# Editing a minibinder against Nodulin-13

An arginine sits on a loop of Nodulin-13 from Medicago truncatula, between a proline and a phenylalanine. It offers a partner several kinds of chemistry: a positive charge, hydrogen-bonding groups and a long hydrocarbon stem.

The target sequence is: MGVITSESEYVSSLSAEKLYRGIVEDGNIIYPKALPRFIEKAETLEGDGGPGTIKKLTFVGDFGSTKQHIDMVDRENCAYTYSVYEGIALSDQPLEKIVFEFKLVPTPEEGCIVKSTTKYYTKGDDIELSKDYLEAGIERFEGFTKAVESFLLANPDYNKDSN

The 64-residue starting binder is: EEPFSFAEVAAEAKKELMEDYGYSKRDIANAFYKLVSSGIASKIDSYEELRDTLLEELRKILSQ

Folding the sequences together gives this model.
């Protein structure tokens, strides 16, 4: 089993705490609202949000679903890791799983740097993945994250109901 | 009720592409995923536009 790693980062004007809360703690509410043409439903199937939790995203138009297996949650450092073992993200690639990691690093201007790492666990040691597929994976992860960011920027009063 | 339900339109387009064109559910899902990832899906405002855009993507994917 080999591992292929993709990394990317971008700068957000949202604080690390606000963006982390939106993605990790409130994702079941926010994802369908932030990506209404893609995500029909987001729900927790098992667990309380910590390691071992299973979350499910259901796509619009009966295009299926994917399960996220939560591996690590570190609220203090705004870090989060989850694994996907099947679904459209793997496509027909010779993969055992994909592991998605991110960390939000505060900036002096009250925003954060969104650092992401995607690890592709291949079914053999000599397997290569195309650059187009790897780039699509980066765009996909950043697209979900930026959608949450945009929703939170457009809805600054969202947090008032959370206590 | 809204004049354009993207979820209903997407489900109907999938049905047409499977039944009338013979594409598999998996290939259609991959094409749809590419449209959403690229941001094109947010600009689509009709059944015909969604179906034709998916068909174009399917032809690209399967002609390689």
């Amino acid at each position: 089993m080999g591992v292929i790693t993709s990394e990317s980062e971008y700068v957000s004007s949202l604080s690390a705490e606000k963006l982390y809360r939106g993605i990790v703690e409130d994702g079941n509410i926010i994802y369908p609202k932030a990506l209404p043409r893609f995500i029909e439903k987001a729900e927790t199937l098992e667990g309380d949000g910590g390691p071992g939790t299973i979350k499910k995203l259901t796509f619009v138009g009966d295009f299926g679903s994917t399960k996220q297996h939560i591996d690590m949650v570190d609220r203090e450092n705004c870090a989060y890791t989850y694994s996907v073992y099947e679904g459209i993200a793997l496509s027909d690639q010779p993969l055992e799983k994909i592991v998605f990691e991110f960390k939000l690093v505060p900036t002096p201007e009250e925003g954060c740097i969104v650092k992401s790492t995607t690890k592709y666990y291949t079914k053999g040691d000599d397997i290569e993945l195309s650059k187009d597929y790897l780039e699509a994976g980066i765009e996909r992860f950043e697209g979900f994250t930026k959608a949450v960011e945009s929703f939170l920027l457009a809805n600054p009063d969202y947090n008032k109901d959370s206590n | 009720e809204e004049p354009f339900s993207f979820a209903e339109v997407a489900a109907e387009a999938k049905k047409e592409l499977m039944e009338d064109y013979g594409y598999s559910k998996r290939d259609i899902a991959n094409a749809f995923y590419k449209l959403v990832s690229s941001g094109i899906a947010s600009k689509i405002d009709s059944y015909e536009e969604l179906r034709d855009t998916l068909l174009e993507e399917l032809r690209k994917i399967l002609s390689q």

That arginine is target R37. Target residues are always labelled as such below, and all others belong to the binder. Every structure and every verdict on binding here is computed rather than measured. Each mutant is built on the current lead, the best design so far.

## N30L and S46E

Here's what N30->L and S46->E do to the starting binder: they greatly raise its predicted affinity. The start has no reliable placement on the target, whereas this mutant docks with L30, on helix 2, against target I88 and D92. Loop residue E46 makes no lasting contact. Leucine plausibly suits the target's isoleucine better than polar asparagine does, though neither edit is tested alone. Both carry forward.

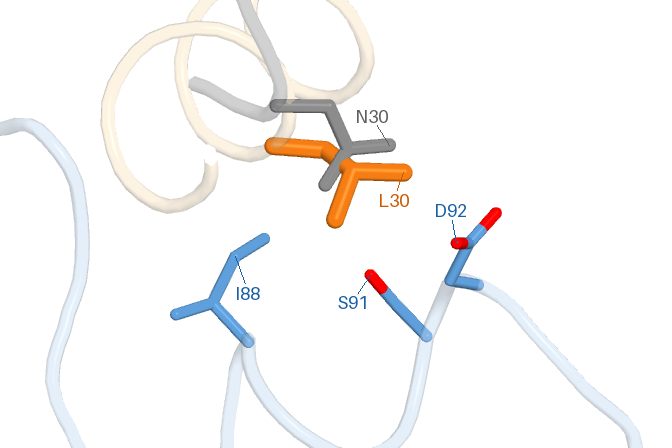
N30->L is shown with the old side chain in gray, the new one in orange, and target I88, S91 and D92 in blue. In every panel, a dashed line is a polar contact in that particular model; the text counts only contacts that most of the models share.

## I28M and I44M

The mutant with I28->M and I44->M is predicted to associate far less readily than the current lead. Position 28, on helix 2, still rests on target F63, and loop position 44 keeps its backbone hydrogen bond to target R37. Elsewhere, helix 1 rearranges its contacts and E2 loses its salt bridge to target R37. Flexible methionine may brace the binder less well than branched isoleucine. Both edits are dropped.

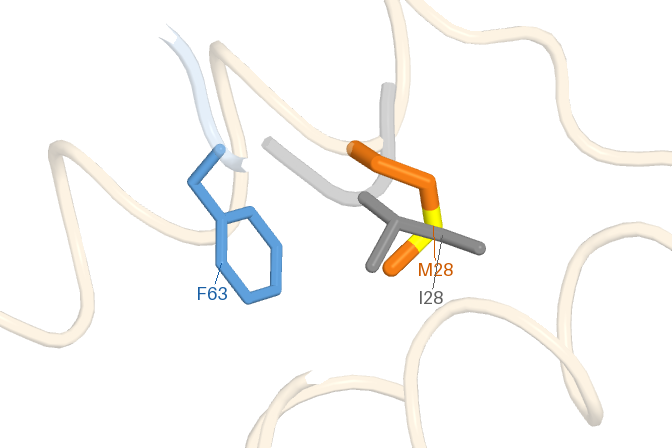
I28->M is shown beside target F63.

## A41F and I44V

If A41->F and I44->V are made, the binder is expected to bind worse. Both loop positions keep their backbone hydrogen bonds to target R37, and F41 leans on that arginine as alanine did. Contacts shuffle around target I88, S91 and D92, but nothing clearly explains the loss. The current lead stays.

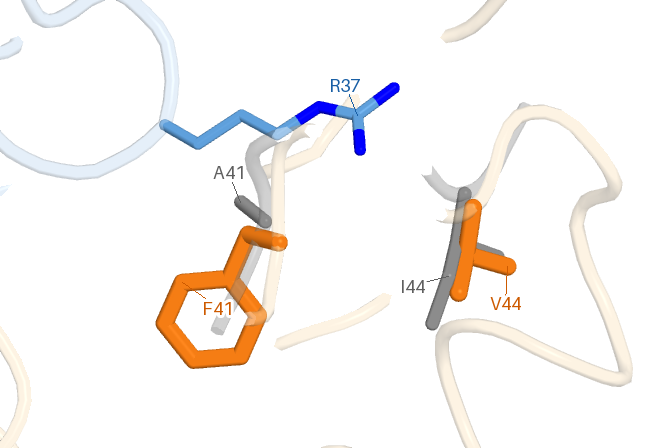
A41->F and I44->V are shown with target R37.

## S37A and A41F

Together, S37->A and A41->F raise predicted affinity. Loop residue S37 has no stable contact, but A37 settles against target G143 and F144. F41 adds target F38 to its contacts, V36 reaches target F59, and R26 forms a salt bridge with target D92.

A methyl group probably suits this nonpolar patch better than serine's hydroxyl does, although the credit may be shared with F41. Both edits are kept.

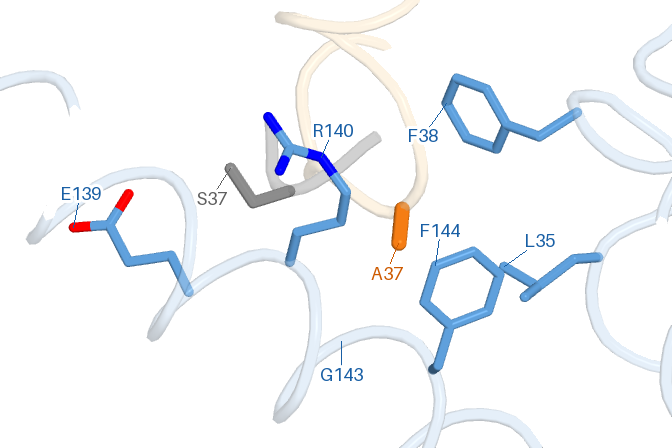
S37->A is shown among target L35, F38, E139, R140, G143 and F144.

## F6M and A11R

With F6->M and A11->R, both on helix 1, the modelled binder associates slightly more readily. M6 lies against target R37 and V60, as phenylalanine did, while R11 reaches target G61 from a position that had no consistent contact. The extra reach may help, but its effect cannot be separated from that of M6. Both join the current lead.

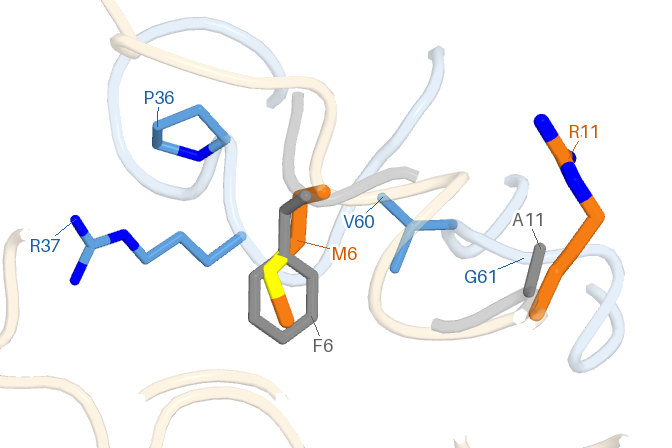
F6->M and A11->R are shown with target P36, R37, V60 and G61.

## F4W and Y33W

If F4->W and Y33->W are made, predicted binding weakens. Loop position 4 only grazes target R37 either way. On helix 2, W33 keeps tyrosine's contacts with target F59, I88, A89 and R140, and adds hydrogen bonds to target S91 and the backbone of target I88.

However, L30 loses target I88, and K14 loses its hydrogen bond to the backbone of target D62. The larger ring may gain bonds at its neighbours' expense. Neither edit is kept.

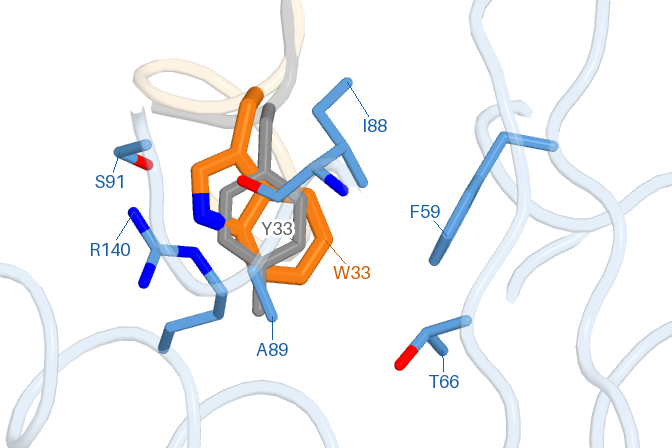
Y33->W is shown among target F59, T66, I88, A89, S91 and R140.

## E2L

Here's what E2->L does: it slightly raises predicted affinity. In this loop, glutamate touches target P36 and forms a salt bridge with target R37, whereas leucine simply lies against the arginine. An exposed salt bridge often earns little because both charges must shed water, which may explain why nonpolar contact serves here. L2 carries forward.

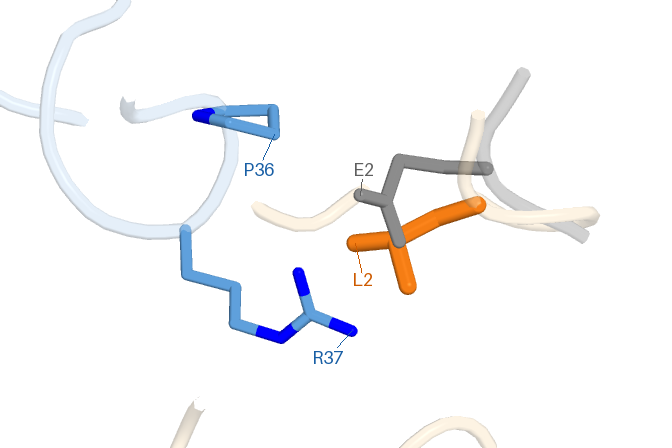
E2->L is shown beside target P36 and R37.

## K25E and D45E

The mutant with K25->E and D45->E is predicted to associate about as readily as the current lead. On helix 2, a salt bridge to target D62 gives way to like charges side by side. In the loop, E45 only skims target R37, losing aspartate's salt bridge. The bridges from K14 and R26 also disappear, suggesting that these charge pairs add little overall. The edits are not adopted.

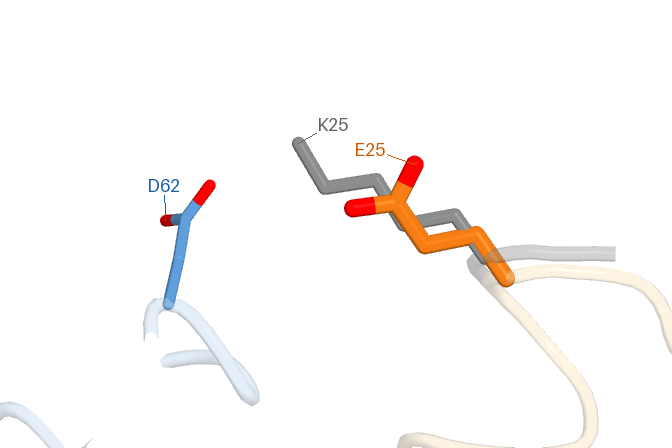
K25->E is shown beside target D62.

## F41Y

If F41->Y is made, the binder is expected to bind about equally well. Tyrosine preserves the backbone hydrogen bond to target R37 and the contact with target F38, and also rests against the arginine. Either aromatic ring seems adequate, and F41 stays.

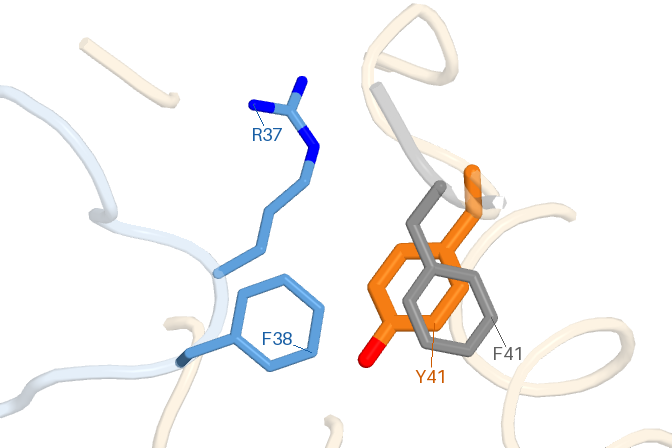
F41->Y is shown with target R37 and F38.

## Y33H and I44W

The pair Y33->H and I44->W sharply lowers predicted affinity. The binder no longer has a reliable placement, so there are no new contacts to read. Smaller, more polar histidine may fail to fill tyrosine's place by target F59 and I88, or bulky tryptophan may distort the loop that bonds to target R37. Both are discarded.

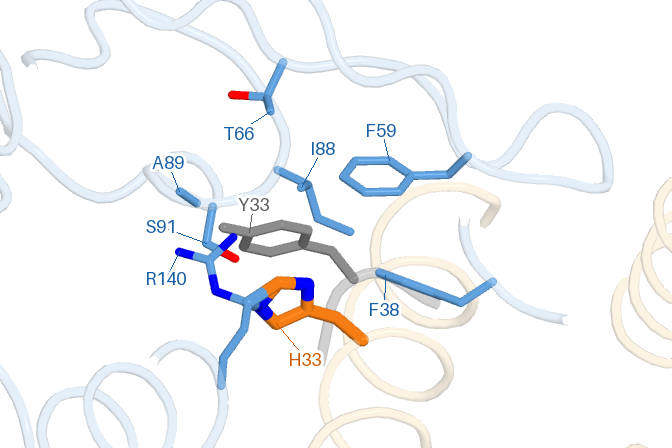
Y33->H is shown with target F38, F59, T66, I88, A89, S91 and R140.

## Y33V

With Y33->V alone, the modelled binder associates far less readily than the current lead. Valine retains target I88 but loses target F59, A89 and R140, including the backbone hydrogen bond to that arginine. This single edit isolates the importance of Y33, whose ring apparently spans a site that a short, branched side chain cannot. Tyrosine stays.

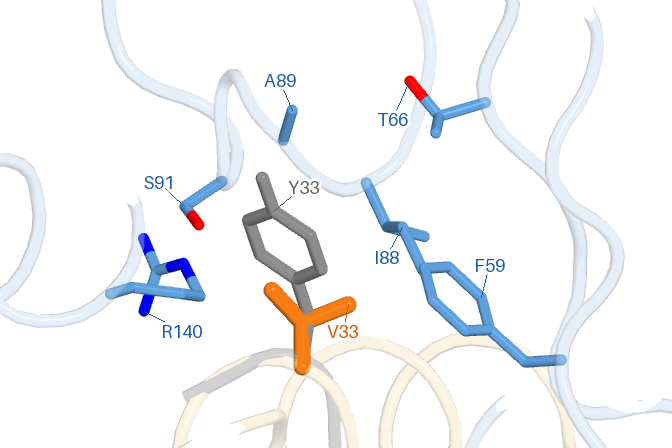
Y33->V is shown among target F59, T66, I88, A89, S91 and R140.

## K34Y and A37I

If K34->Y and A37->I are made, the binder is predicted to bind much worse. Position 34, on helix 2, trades a glancing touch on target R140 for contact with target A136. I37 adds target L35 and R140 to alanine's contacts, but A10 loses target V60 and K14 loses its bonds to target D62. Extra bulk may lever helix 1 away. Neither edit is kept.

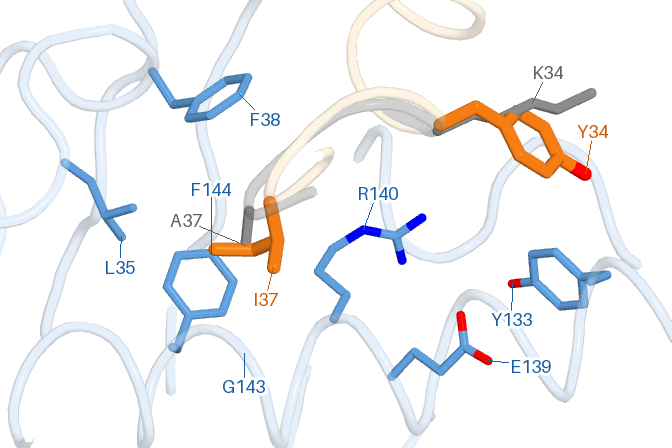
A37->I and K34->Y are shown with target L35, F38, Y133, E139, R140, G143 and F144.

## A37G

Here's what A37->G does: it leaves predicted affinity about unchanged. Without the methyl group, this position only brushes target F38, E139, G143 and F144. Alanine's snug contact therefore looks dispensable, and being small without a polar side chain may matter more. The current lead keeps A37.

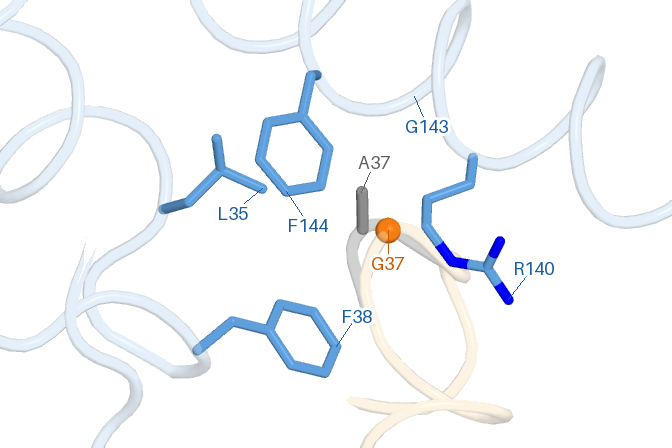
A37->G is shown among target L35, F38, R140, G143 and F144.

## S38T

The S38->T mutant is predicted to associate less readily than the current lead. Both serine and threonine make only marginal contact with target F38 from this loop. R26 loses its salt bridge to target D92, but that also happens in neutral mutants, so the contacts leave the decline unexplained. S38 stays.

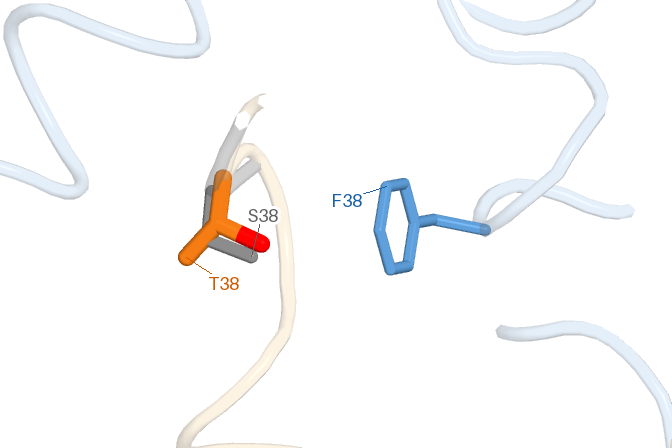
S38->T is shown beside target F38.

## A29V and S38T

If A29->V and S38->T are made together, the binder is expected to bind about as well as the current lead. V29, on helix 2, keeps target F63 and adds target I88, while T38 now meets target E139. Since S38->T alone is unfavorable, valine's added nonpolar contact may be offsetting it. Neither edit is adopted.

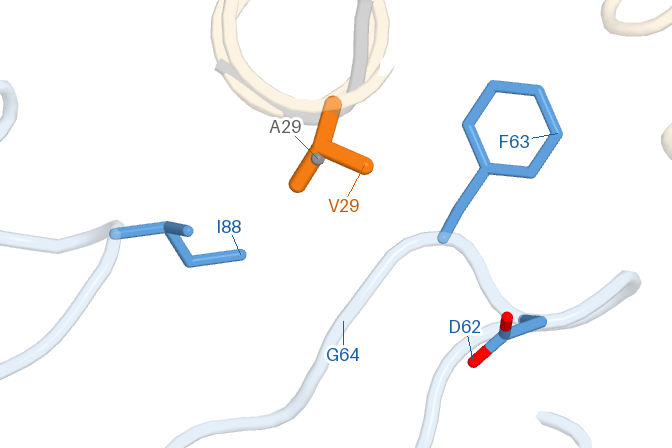
A29->V is shown with target D62, F63, G64 and I88.

## R26K and A37V

Making R26->K and A37->V lowers predicted affinity. On helix 2, K26 loses arginine's salt bridge to target D92 and finds no stable replacement. V37, like isoleucine, extends to target L35 and R140. Because that bridge is lost harmlessly in other mutants, crowding at position 37 is the likelier cause, though it is not isolated. Both edits are dropped.

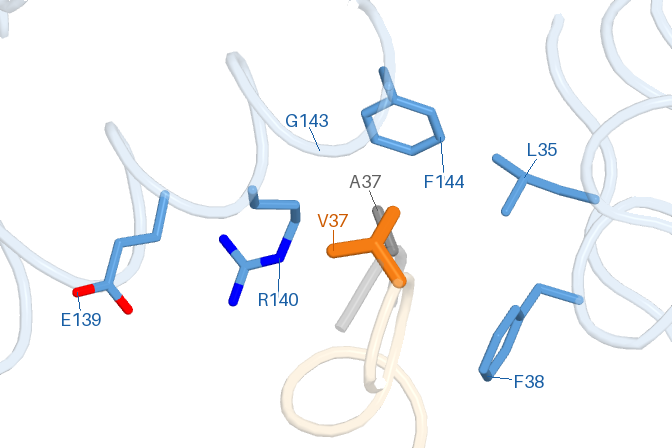
A37->V is shown among target L35, F38, E139, R140, G143 and F144.

## The design with E2L, F6M, A11R, N30L, S37A, A41F and S46E

The best design overall is the one reached with E2->L. It has a confidently modelled interface and is predicted to bind far better than the start.

Its sequence is: ELPFSMAEVAREAKKELMEDYGYSKRDIALAFYKLVASGIFSKIDEYEELRDTLLEELRKILSQ

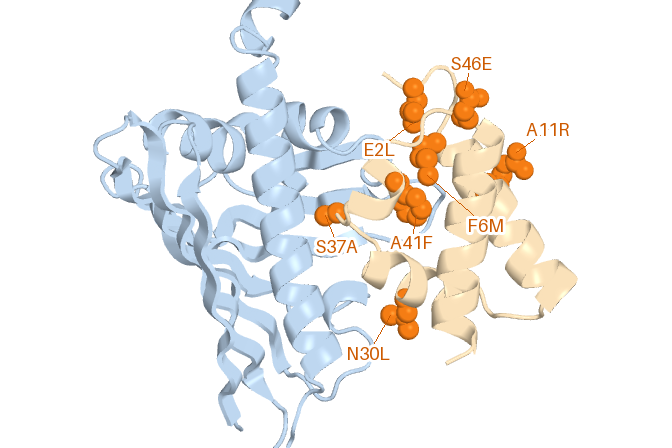
The whole final complex is shown with the target in pale blue, the binder in pale orange, and side chains that differ from the start as orange spheres.

## What Nodulin-13 wants from a binder

The predictions favor a largely nonpolar face on helix 2, centred on a tyrosine at position 33 that spans target F59, I88, A89 and R140. Leucine at 30 covers target I88, while I28, A29 and F32 gather around target F63, and nearby V36 meets target F38, F59 and F144.

Against target G143 and F144, they favor alanine or glycine at position 37, followed by serine at 38. Around target R37, they favor nonpolar side chains at 2 and 6, and backbone hydrogen bonds from an aromatic residue at 41 and isoleucine at 44. The salt bridges appear more negotiable.

The predictions argue most clearly against shrinking Y33 to valine, and also against threonine alone at 38. On the weaker evidence of paired edits, they discourage histidine or tryptophan at 33, branched side chains at 37, methionine at 28 and replacing I44. Added bulk deserves caution wherever its new contacts come at the cost of existing ones.